Scientist: The target is the LytTr DNA-binding domain-containing protein from Spirosoma: MITQAEEGAQLLIPAYRHIQDTQLITRLEGRGNYTAVFLKDKTYPLIVSRTLKFFEDQLTDFIRINKSTMINPRYINKVIKVDAKTVSLLLSDGVLKLTSRRRVADTLARLAN
The starting binder, a nanobody, is QVQLVESGGGLVQAGGSLRLSCAASGSTFRVLLMGWYRQAPGKQRDFLAVITDGGNAYYADSVKGRFTISRDNAKNTAYLQMNSLKVEDTAVYYCAARFRNDRDGQYWGQGTQVTVSS

Predicted complex (target, then binder):
Amino acid sequence: MITQAEEGAQLLIPAYRHIQDTQLITRLEGRGNYTAVFLKDKTYPLIVSRTLKFFEDQLTDFIRINKSTMINPRYINKVIKVDAKTVSLLLSDGVLKLTSRRRVADTLARLAN
Amino acid sequence: QVQLVESGGGLVQAGGSLRLSCAASGSTFRVLLMGWYRQAPGKQRDFLAVITDGGNAYYADSVKGRFTISRDNAKNTAYLQMNSLKVEDTAVYYCAARFRNDRDGQYWGQGTQVTVSS
Repeated sequence: MITQAEEGAQLLIPAYRHIQDTQLITRLEGRGNYTAVFLKDKTYPLIVSRTLKFFEDQLTDFIRINKSTMINPRYINKVIKVDAKTVSLLLSDGVLKLTSRRRVADTLARLAN
Repeated sequence: QVQLVESGGGLVQAGGSLRLSCAASGSTFRVLLMGWYRQAPGKQRDFLAVITDGGNAYYADSVKGRFTISRDNAKNTAYLQMNSLKVEDTAVYYCAARFRNDRDGQYWGQGTQVTVSS
């Protein structure tokens, strides 16, 4: 079990040692057997040959908002109510992501803290 | 095929106003989210405003009170009213749109230049 330190937590991925602070990760997107790992102030993501589930198990302070997306709540700029059952998140880099219907309640609860 | 076309850009003096339009075509479905972004040379693309199909608008702090986003759902068109323009508002302005069931994210327009002279 990876301990969730507030800062300085390290991913257990030997080939990607340059990611020493998981709080530099803004979001992760699952792409089948690969995950795109987006980093603060980087235009292009790192492509890692691990499923999104692998990261979900290690990054417990991140929020899985739909089948393919995990968000670092530090980088959520605004919560946008699209309609009664649909919430979008505006990230600090301007990206808009939709929360799946079944995850809306959990997502909002985690953001309220 | 979905296309977004911005219009209304141009040259305007500081303190002036400009209204941008963005028409979405190539789809029979109403656009869920329509938004405006801008990019100045050498800078990252900045979020400005977004409006839901229900009319709820959200703004970046830097433009709140000066810019107003609105939309006409029947025309799949969004508008950005820009008042009290400053030289630092000079940028290429981009429209973005998102449909409810689109896993590819947002569609982007080609951009329209806005130049604010002192």
Every structure and binding outcome we discuss is computed, not measured. First, two CDR3 positions: does R98->L plus Q106->S reduce binding to the target?

Colleague: No, predicted binding increases, so this mutant becomes the parent sequence. The binder's R98 lies against the target's L98, and its leucine replacement stays there. S106 now only grazes the target's L96, where Q106 packed. Elsewhere, the binder's R30 gains a salt bridge with D83, while Y59 loses a backbone hydrogen bond to K78. Leucine probably suits a leucine neighbor better than arginine does, but the two swaps can't be separated.

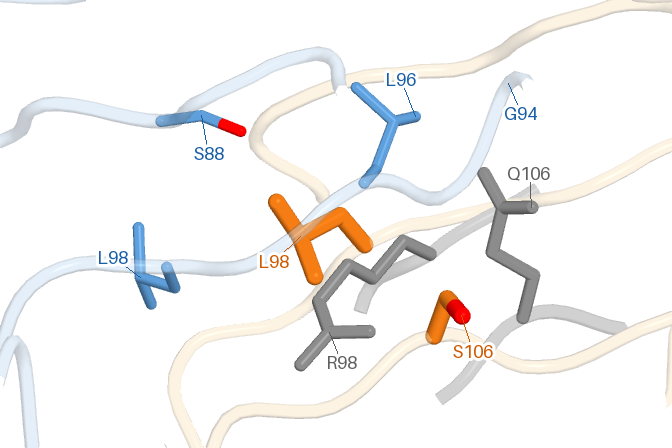
R98->L and Q106->S near the target's S88, G94, L96 and L98, with the old side chains gray, the new ones orange and the target's residues blue. Each close-up shows one of several predicted models, with close polar atoms joined by dashes; the text follows the consensus of the predictions, so the two can differ.

Scientist: Could L33->D in CDR1 plus R100->Q in CDR3 give the binder a tighter hold on the target?

Colleague: No, a much looser hold is predicted, and the parent sequence stays. In the parent, L33 packs against the target's V82 and L96, and R100 lies along R101 despite their matching charges. The mutant can't be placed reliably, so its new contacts are unknown. An acid where leucine met greasy side chains is a likely problem, though R100->Q may contribute.

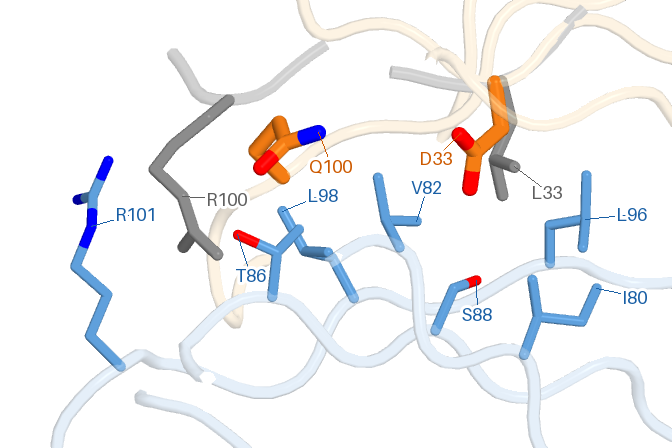
L33->D and R100->Q, with the variant laid onto the earlier design's pose, near the target's V82, L96 and R101.

Scientist: Give me a call on D53->W and Y58->N in CDR2 plus L98->A and R100->K in CDR3: keep, cut, or indifferent?

Colleague: Cut; predicted binding worsens greatly. In the parent sequence, D53 just brushes the target's V82, Y58 packs on K78 and I80, L98 on the target's own L98, and R100 on R101. Again the model offers no trustworthy placement. Alanine and asparagine are smaller than the residues they replace, so lost packing is plausible, but four swaps together leave the blame unassigned.

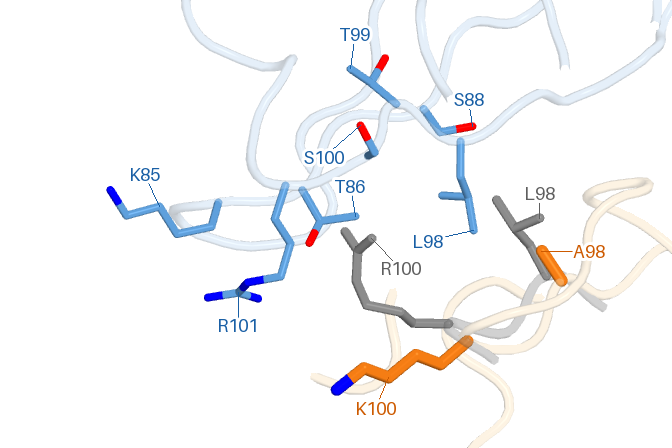
L98->A and R100->K near the target's T86, L98 and R101.

Scientist: Is the L32->Q plus Y58->F variant, one swap in CDR1 and one in CDR2, a weaker or stronger partner for the target?

Colleague: Much weaker, by prediction; the parent sequence stands. L32 packs on the target's T86 and L98, whereas Q32 only skims L98. F58 keeps I80, gains V82 and gives up K78. The whole pose shifts: the binder's Y37 reaches L96, F47 reaches I80 and N56 hydrogen-bonds D83, but R30 loses its salt bridge with D83, L33 leaves L96, and Y37 drops its hydrogen bond to G94's backbone. Polar glutamine is probably a poor stand-in for leucine here, though Y58->F isn't cleared.

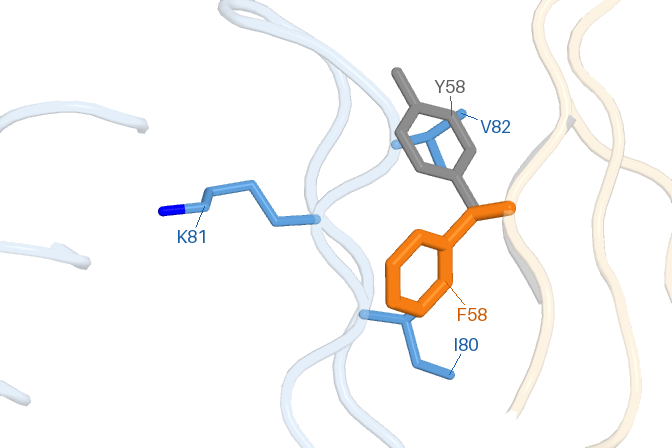
Y58->F near the target's I80, K81 and V82, with the old binder laid onto the new pose.

Scientist: Statement: R30->Y in CDR1, Y58->H in CDR2, and L98->P plus S106->R in CDR3 would together impair recognition of the target. True?

Colleague: True, recognition is predicted to be badly impaired. In the parent sequence, R30 pairs with the target's D83, Y58 packs on K78 and I80, L98 packs on the target's L98, and S106 lightly touches L96. The mutant has no dependable modelled position. Tyrosine has no positive charge to keep the salt bridge, which may hurt, but any of the four could matter.

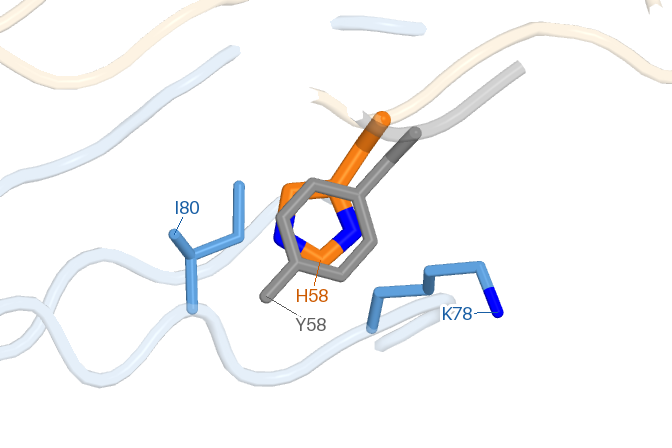
Y58->H near the target's K78 and I80.

Scientist: Does L32->I in CDR1 plus L98->T, R100->P and G105->P in CDR3 reduce binding to the target?

Colleague: Yes, it is predicted to reduce it, plainly. I32 keeps the target's L98 but loses T86. T98 merely grazes the target's L98, where the binder's leucine packed. P100 leaves R101 for a faint touch on L98, and position 105 makes no steady contact either way. L33 also loses L96. Threonine's smaller, more polar side chain may explain some of the thinner packing; the shares stay unknown.

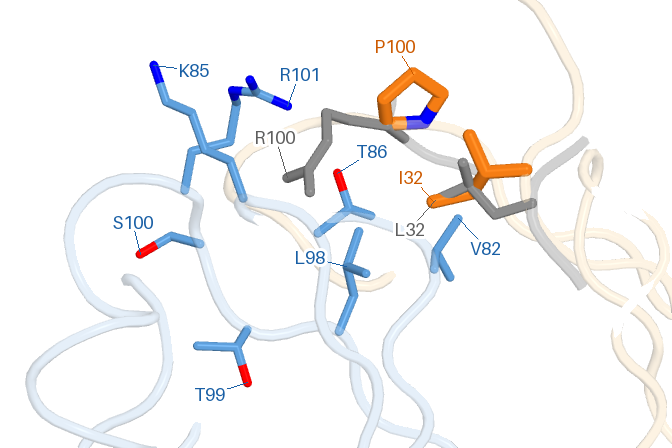
L32->I and R100->P near the target's T86, L98 and R101.

Scientist: Could L33->R plus Y58->F give the binder a tighter hold on the target?

Colleague: No, the predicted hold is far looser, so the parent sequence stays. L33 rests on the target's V82 and L96, and Y58 on K78 and I80. No reliable arrangement emerges for the mutant. A positive charge is an unlikely fit for L33's greasy surroundings, but Y58->F comes along here too.

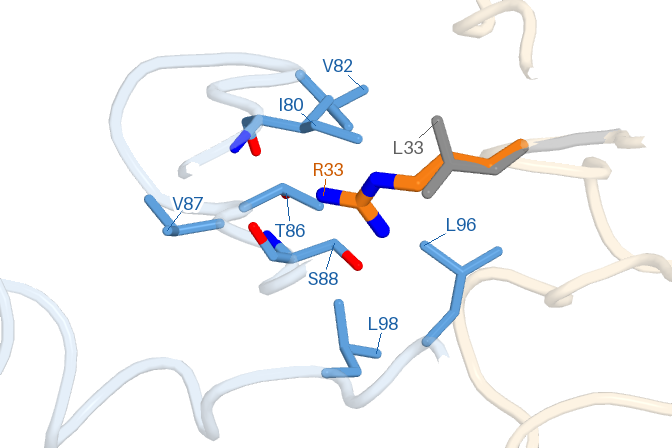
L33->R, with the variant laid onto the earlier design's pose, near the target's I80, V82 and L96.

Scientist: Give me a call on R100->L plus D104->L, both in CDR3: keep, cut, or indifferent?

Colleague: Cut; predicted binding worsens greatly. L100 leaves the target's R101 and only skims L98. L104 packs on K97, where D104 had no steady contact, and Y58 loses K78. Removing the like charge beside R101 sounds helpful, yet the mutant falls far behind. These contact changes don't account for so large a drop.

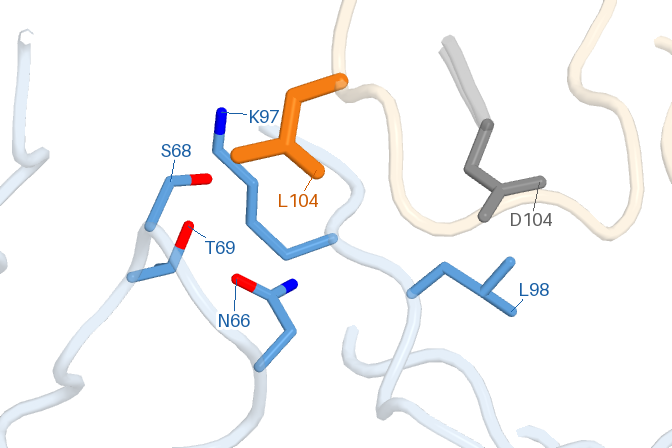
D104->L near the target's N66, K97 and L98, with the old binder laid onto the new pose.

Scientist: Is the V50->A plus T52->I variant, both swaps in CDR2, a weaker or stronger partner for the target?

Colleague: Much weaker, the model suggests. V50 lightly touches the target's I80 and L96; A50 reaches neither. I52 packs on V82, where T52 only grazed V82 and I80. Meanwhile L33 trades L96 for I80, and Y58 loses K78. Alanine is likely too small to fill valine's place, and the added packing from I52 doesn't rescue the pair.

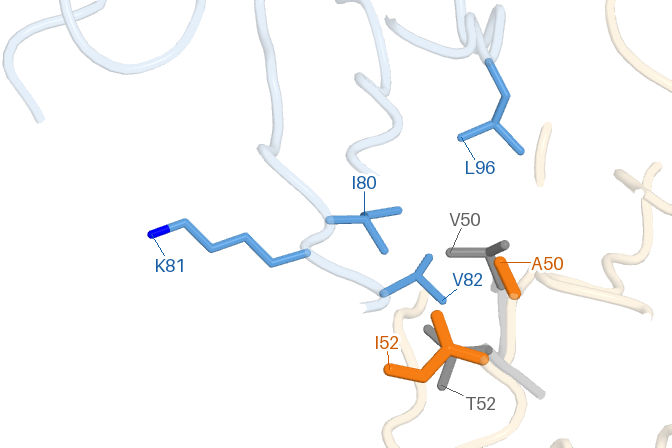
V50->A and T52->I near the target's I80, V82 and L96.

Scientist: Statement: L33->F plus R100->K would impair recognition of the target. True?

Colleague: True, recognition is predicted to be severely impaired. The parent sequence has L33 on the target's V82 and L96, and R100 along R101. The mutant can't be positioned with confidence. Phenylalanine is greasy too, so its larger size may be the trouble at 33. Lysine keeps the positive charge at 100, but its part can't be isolated.

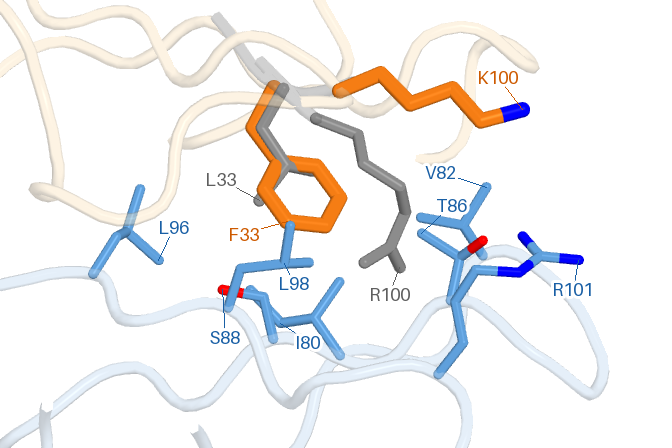
L33->F and R100->K near the target's V82, L96 and R101.

Scientist: Does L32->V in CDR1, N56->S in CDR2, and D102->V plus R103->Y in CDR3 reduce binding to the target?

Colleague: No, predicted binding increases, and this mutant is the new parent sequence. Y103 packs on the target's N66, L98, T99 and S100, where R103 had no steady contact. V102 brushes L98, and position 56 stays out of contact. V32 only grazes V82 and T86, a thinner contact than L32 made. The binder's L98 gains L96, while R30 loses D83 and L33 loses L96. Tyrosine's broad aromatic side chain is a plausible source of the gain, though four swaps share it.

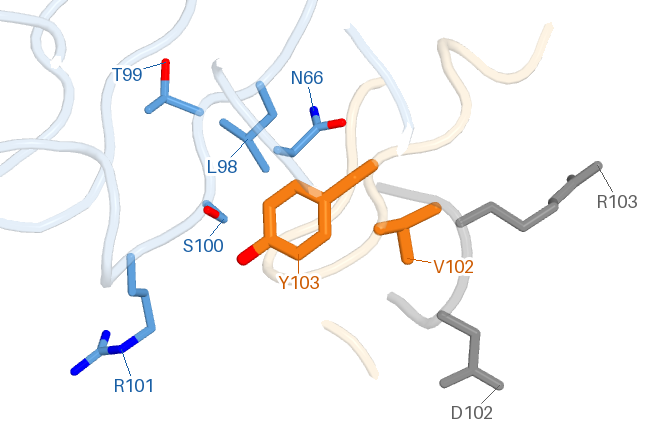
D102->V and R103->Y near the target's N66, L98 and S100, with the old binder laid onto the new pose.

Scientist: Could V31->I in CDR1 plus G105->R in CDR3 give the binder a tighter hold on the target?

Colleague: Yes, a tighter hold is predicted, and the parent sequence is updated again. Neither new side chain makes steady contact with the target; G105's slight touch on K97 even disappears. The gains lie elsewhere: R30 regains its salt bridge with D83, V32 packs on the target's L98, and the binder's L98 packs on K97. The contacts don't show how the swaps bring this about.

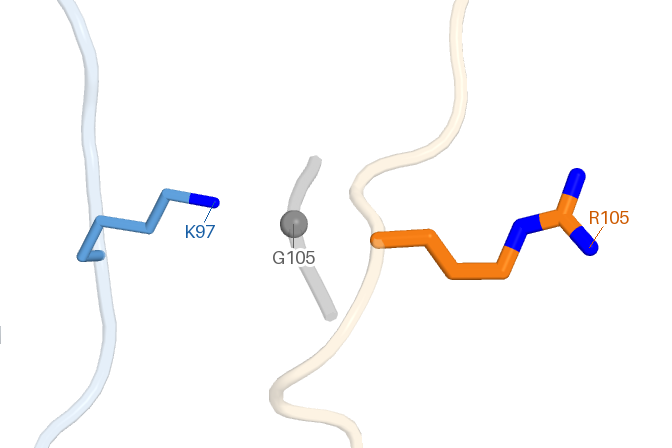
G105->R near the target's K97.

Scientist: Give me a call on F99->Y plus R105->G, both in CDR3: keep, cut, or indifferent?

Colleague: Indifferent; predicted binding is flat, so the parent sequence stays. Y99 skims the target's L98 just as F99 did, and G105 lightly touches K97. L33 gains I80 and L96, but V32 loses L98, and both V50 and the binder's L98 lose L96. Those gains and losses may roughly cancel.

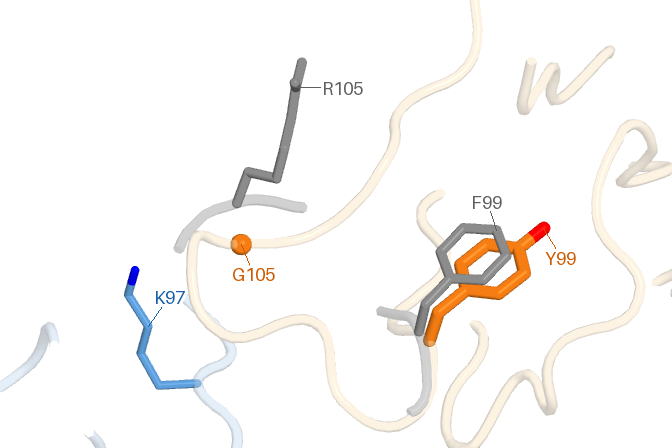
F99->Y and R105->G near the target's K97.

Scientist: Is the V32->L plus Y58->E variant, with swaps in CDR1 and CDR2, a weaker or stronger partner for the target?

Colleague: Stronger, by prediction, and it becomes the parent sequence. L32 packs on the target's L98 but gives up T86. E58 packs on V82, where Y58 sat on K78 and I80. As the pose shifts, L33 moves onto T86, Y37 onto L96 and Q44 onto S92. The costs are R30's salt bridge with D83 and all of Y37's contact with G94. Leucine's larger greasy side chain may help at 32; the contacts don't make clear why glutamate suits 58.

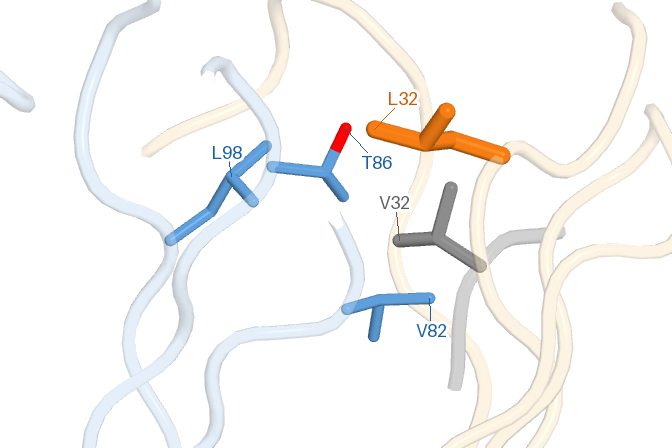
V32->L near the target's V82, T86 and L98.

Scientist: Statement: Y103->P plus S106->P, both in CDR3, would impair recognition of the target. True?

Colleague: True, recognition is predicted to suffer heavily. Y103 packs on the target's N66, K67, L98 and S100; P103 keeps only L98. S106 packs on L96 and hydrogen-bonds its backbone, and P106 does neither. The pose shifts, with L32 gaining T86 and L33 swapping T86 for V82 and L96, while Y37 loses L96 and Q44 loses S92. Proline has neither tyrosine's aromatic ring nor serine's hydroxyl, which fits the losses.

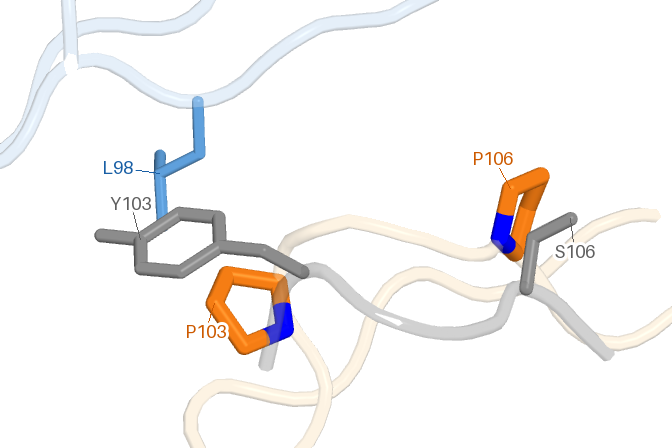
Y103->P and S106->P near the target's L98, with the old binder laid onto the new pose.

Scientist: Does L33->N plus F99->M reduce binding to the target?

Colleague: Yes, a large reduction is predicted. N33 only grazes the target's T86 and L98, where L33 packs firmly on T86. M99 loses F99's light touch on L98. R100 moves away from R101, and Y103 lets go of N66 and L98. Y37 gains L90 and V50 gains V82, without rescuing the mutant. Asparagine's polarity is a likely handicap at 33, though F99->M may add to it.

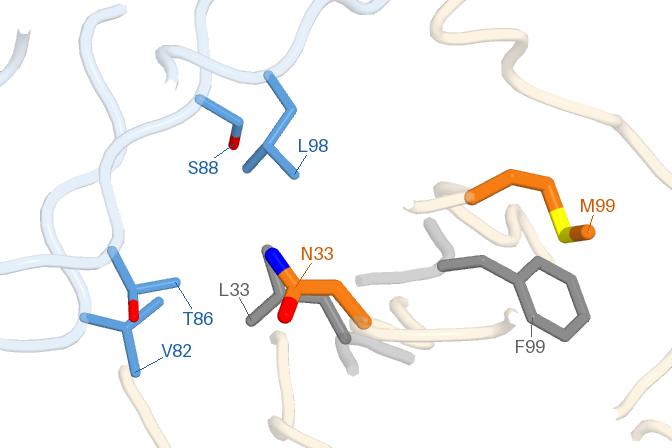
L33->N and F99->M near the target's V82, T86 and L98.

Scientist: Could L33->K plus F99->L give the binder a tighter hold on the target?

Colleague: No, a far looser hold is predicted, and the parent sequence stays. It has L33 on the target's T86 and F99 just touching L98, but the mutant settles into no credible pose. Lysine's charge probably fits badly where leucine packs, with F99->L an unresolved partner.

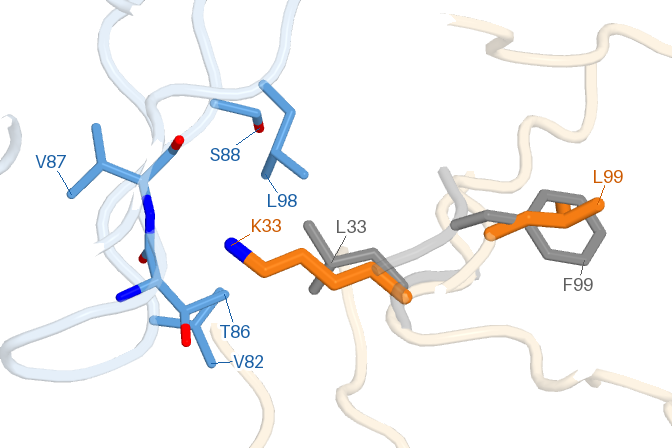
L33->K and F99->L, with the variant laid onto the earlier design's pose, near the target's V82, T86 and L98.

Scientist: Which sequence is the overall best, then?

Colleague: The V32->L plus Y58->E mutant, predicted to bind far better than the starting design: QVQLVESGGGLVQAGGSLRLSCAASGSTFRILLMGWYRQAPGKQRDFLAVITDGGSAEYADSVKGRFTISRDNAKNTAYLQMNSLKVEDTAVYYCAALFRNVYDRSYWGQGTQVTVSS

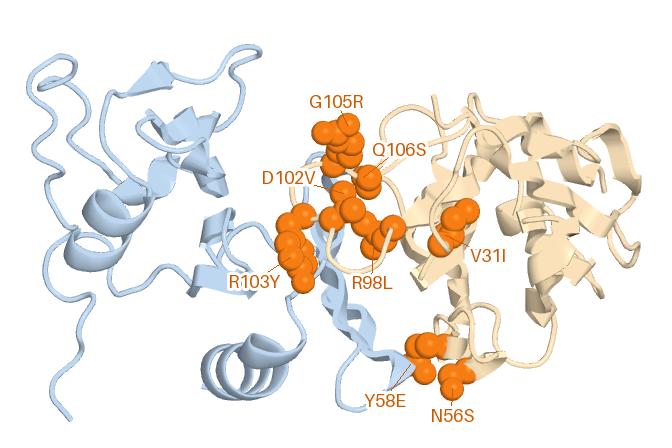
The whole final complex, with the target pale blue, the binder pale orange, and the side chains that differ from the start shown as orange spheres.

Scientist: So what does this target want from a binder?

Colleague: The predictions favor greasy side chains against its strands, with a few polar contacts around them. L33 is the most consistent preference: aspartate, arginine, phenylalanine, asparagine and lysine all appear in far worse mutants, though always with a second swap. At 32, leucine on the target's L98 looks best; valine is tolerated in one improved group, while glutamine and isoleucine appear only in losing ones. At 98, leucine packs on the target's L96 and L98, and alanine, threonine and proline all sit in losing groups.

Y103 offers an aromatic surface to N66, K67, L98 and S100, and S106 hydrogen-bonds L96's backbone. Proline at both together is predicted to be costly. In CDR2, keep V50 and T52 as a pair. E58 belongs to the best design, whereas asparagine, phenylalanine and histidine there appear only in losing mutants, for reasons that stay unclear.

R100 is a puzzle: it sits near the like-charged R101, yet glutamine, lysine, proline and leucine all come with losses, so leave it alone. Position 105 seems more forgiving, since R105->G, paired with F99->Y, changes little. From the framework, Y37 and W108 pack on L96, F47 on K78 and I80, and Q44 on S92, so preserve them too. Above all, avoid charge or polarity at 33, and avoid trimming the leucines at 32 and 98.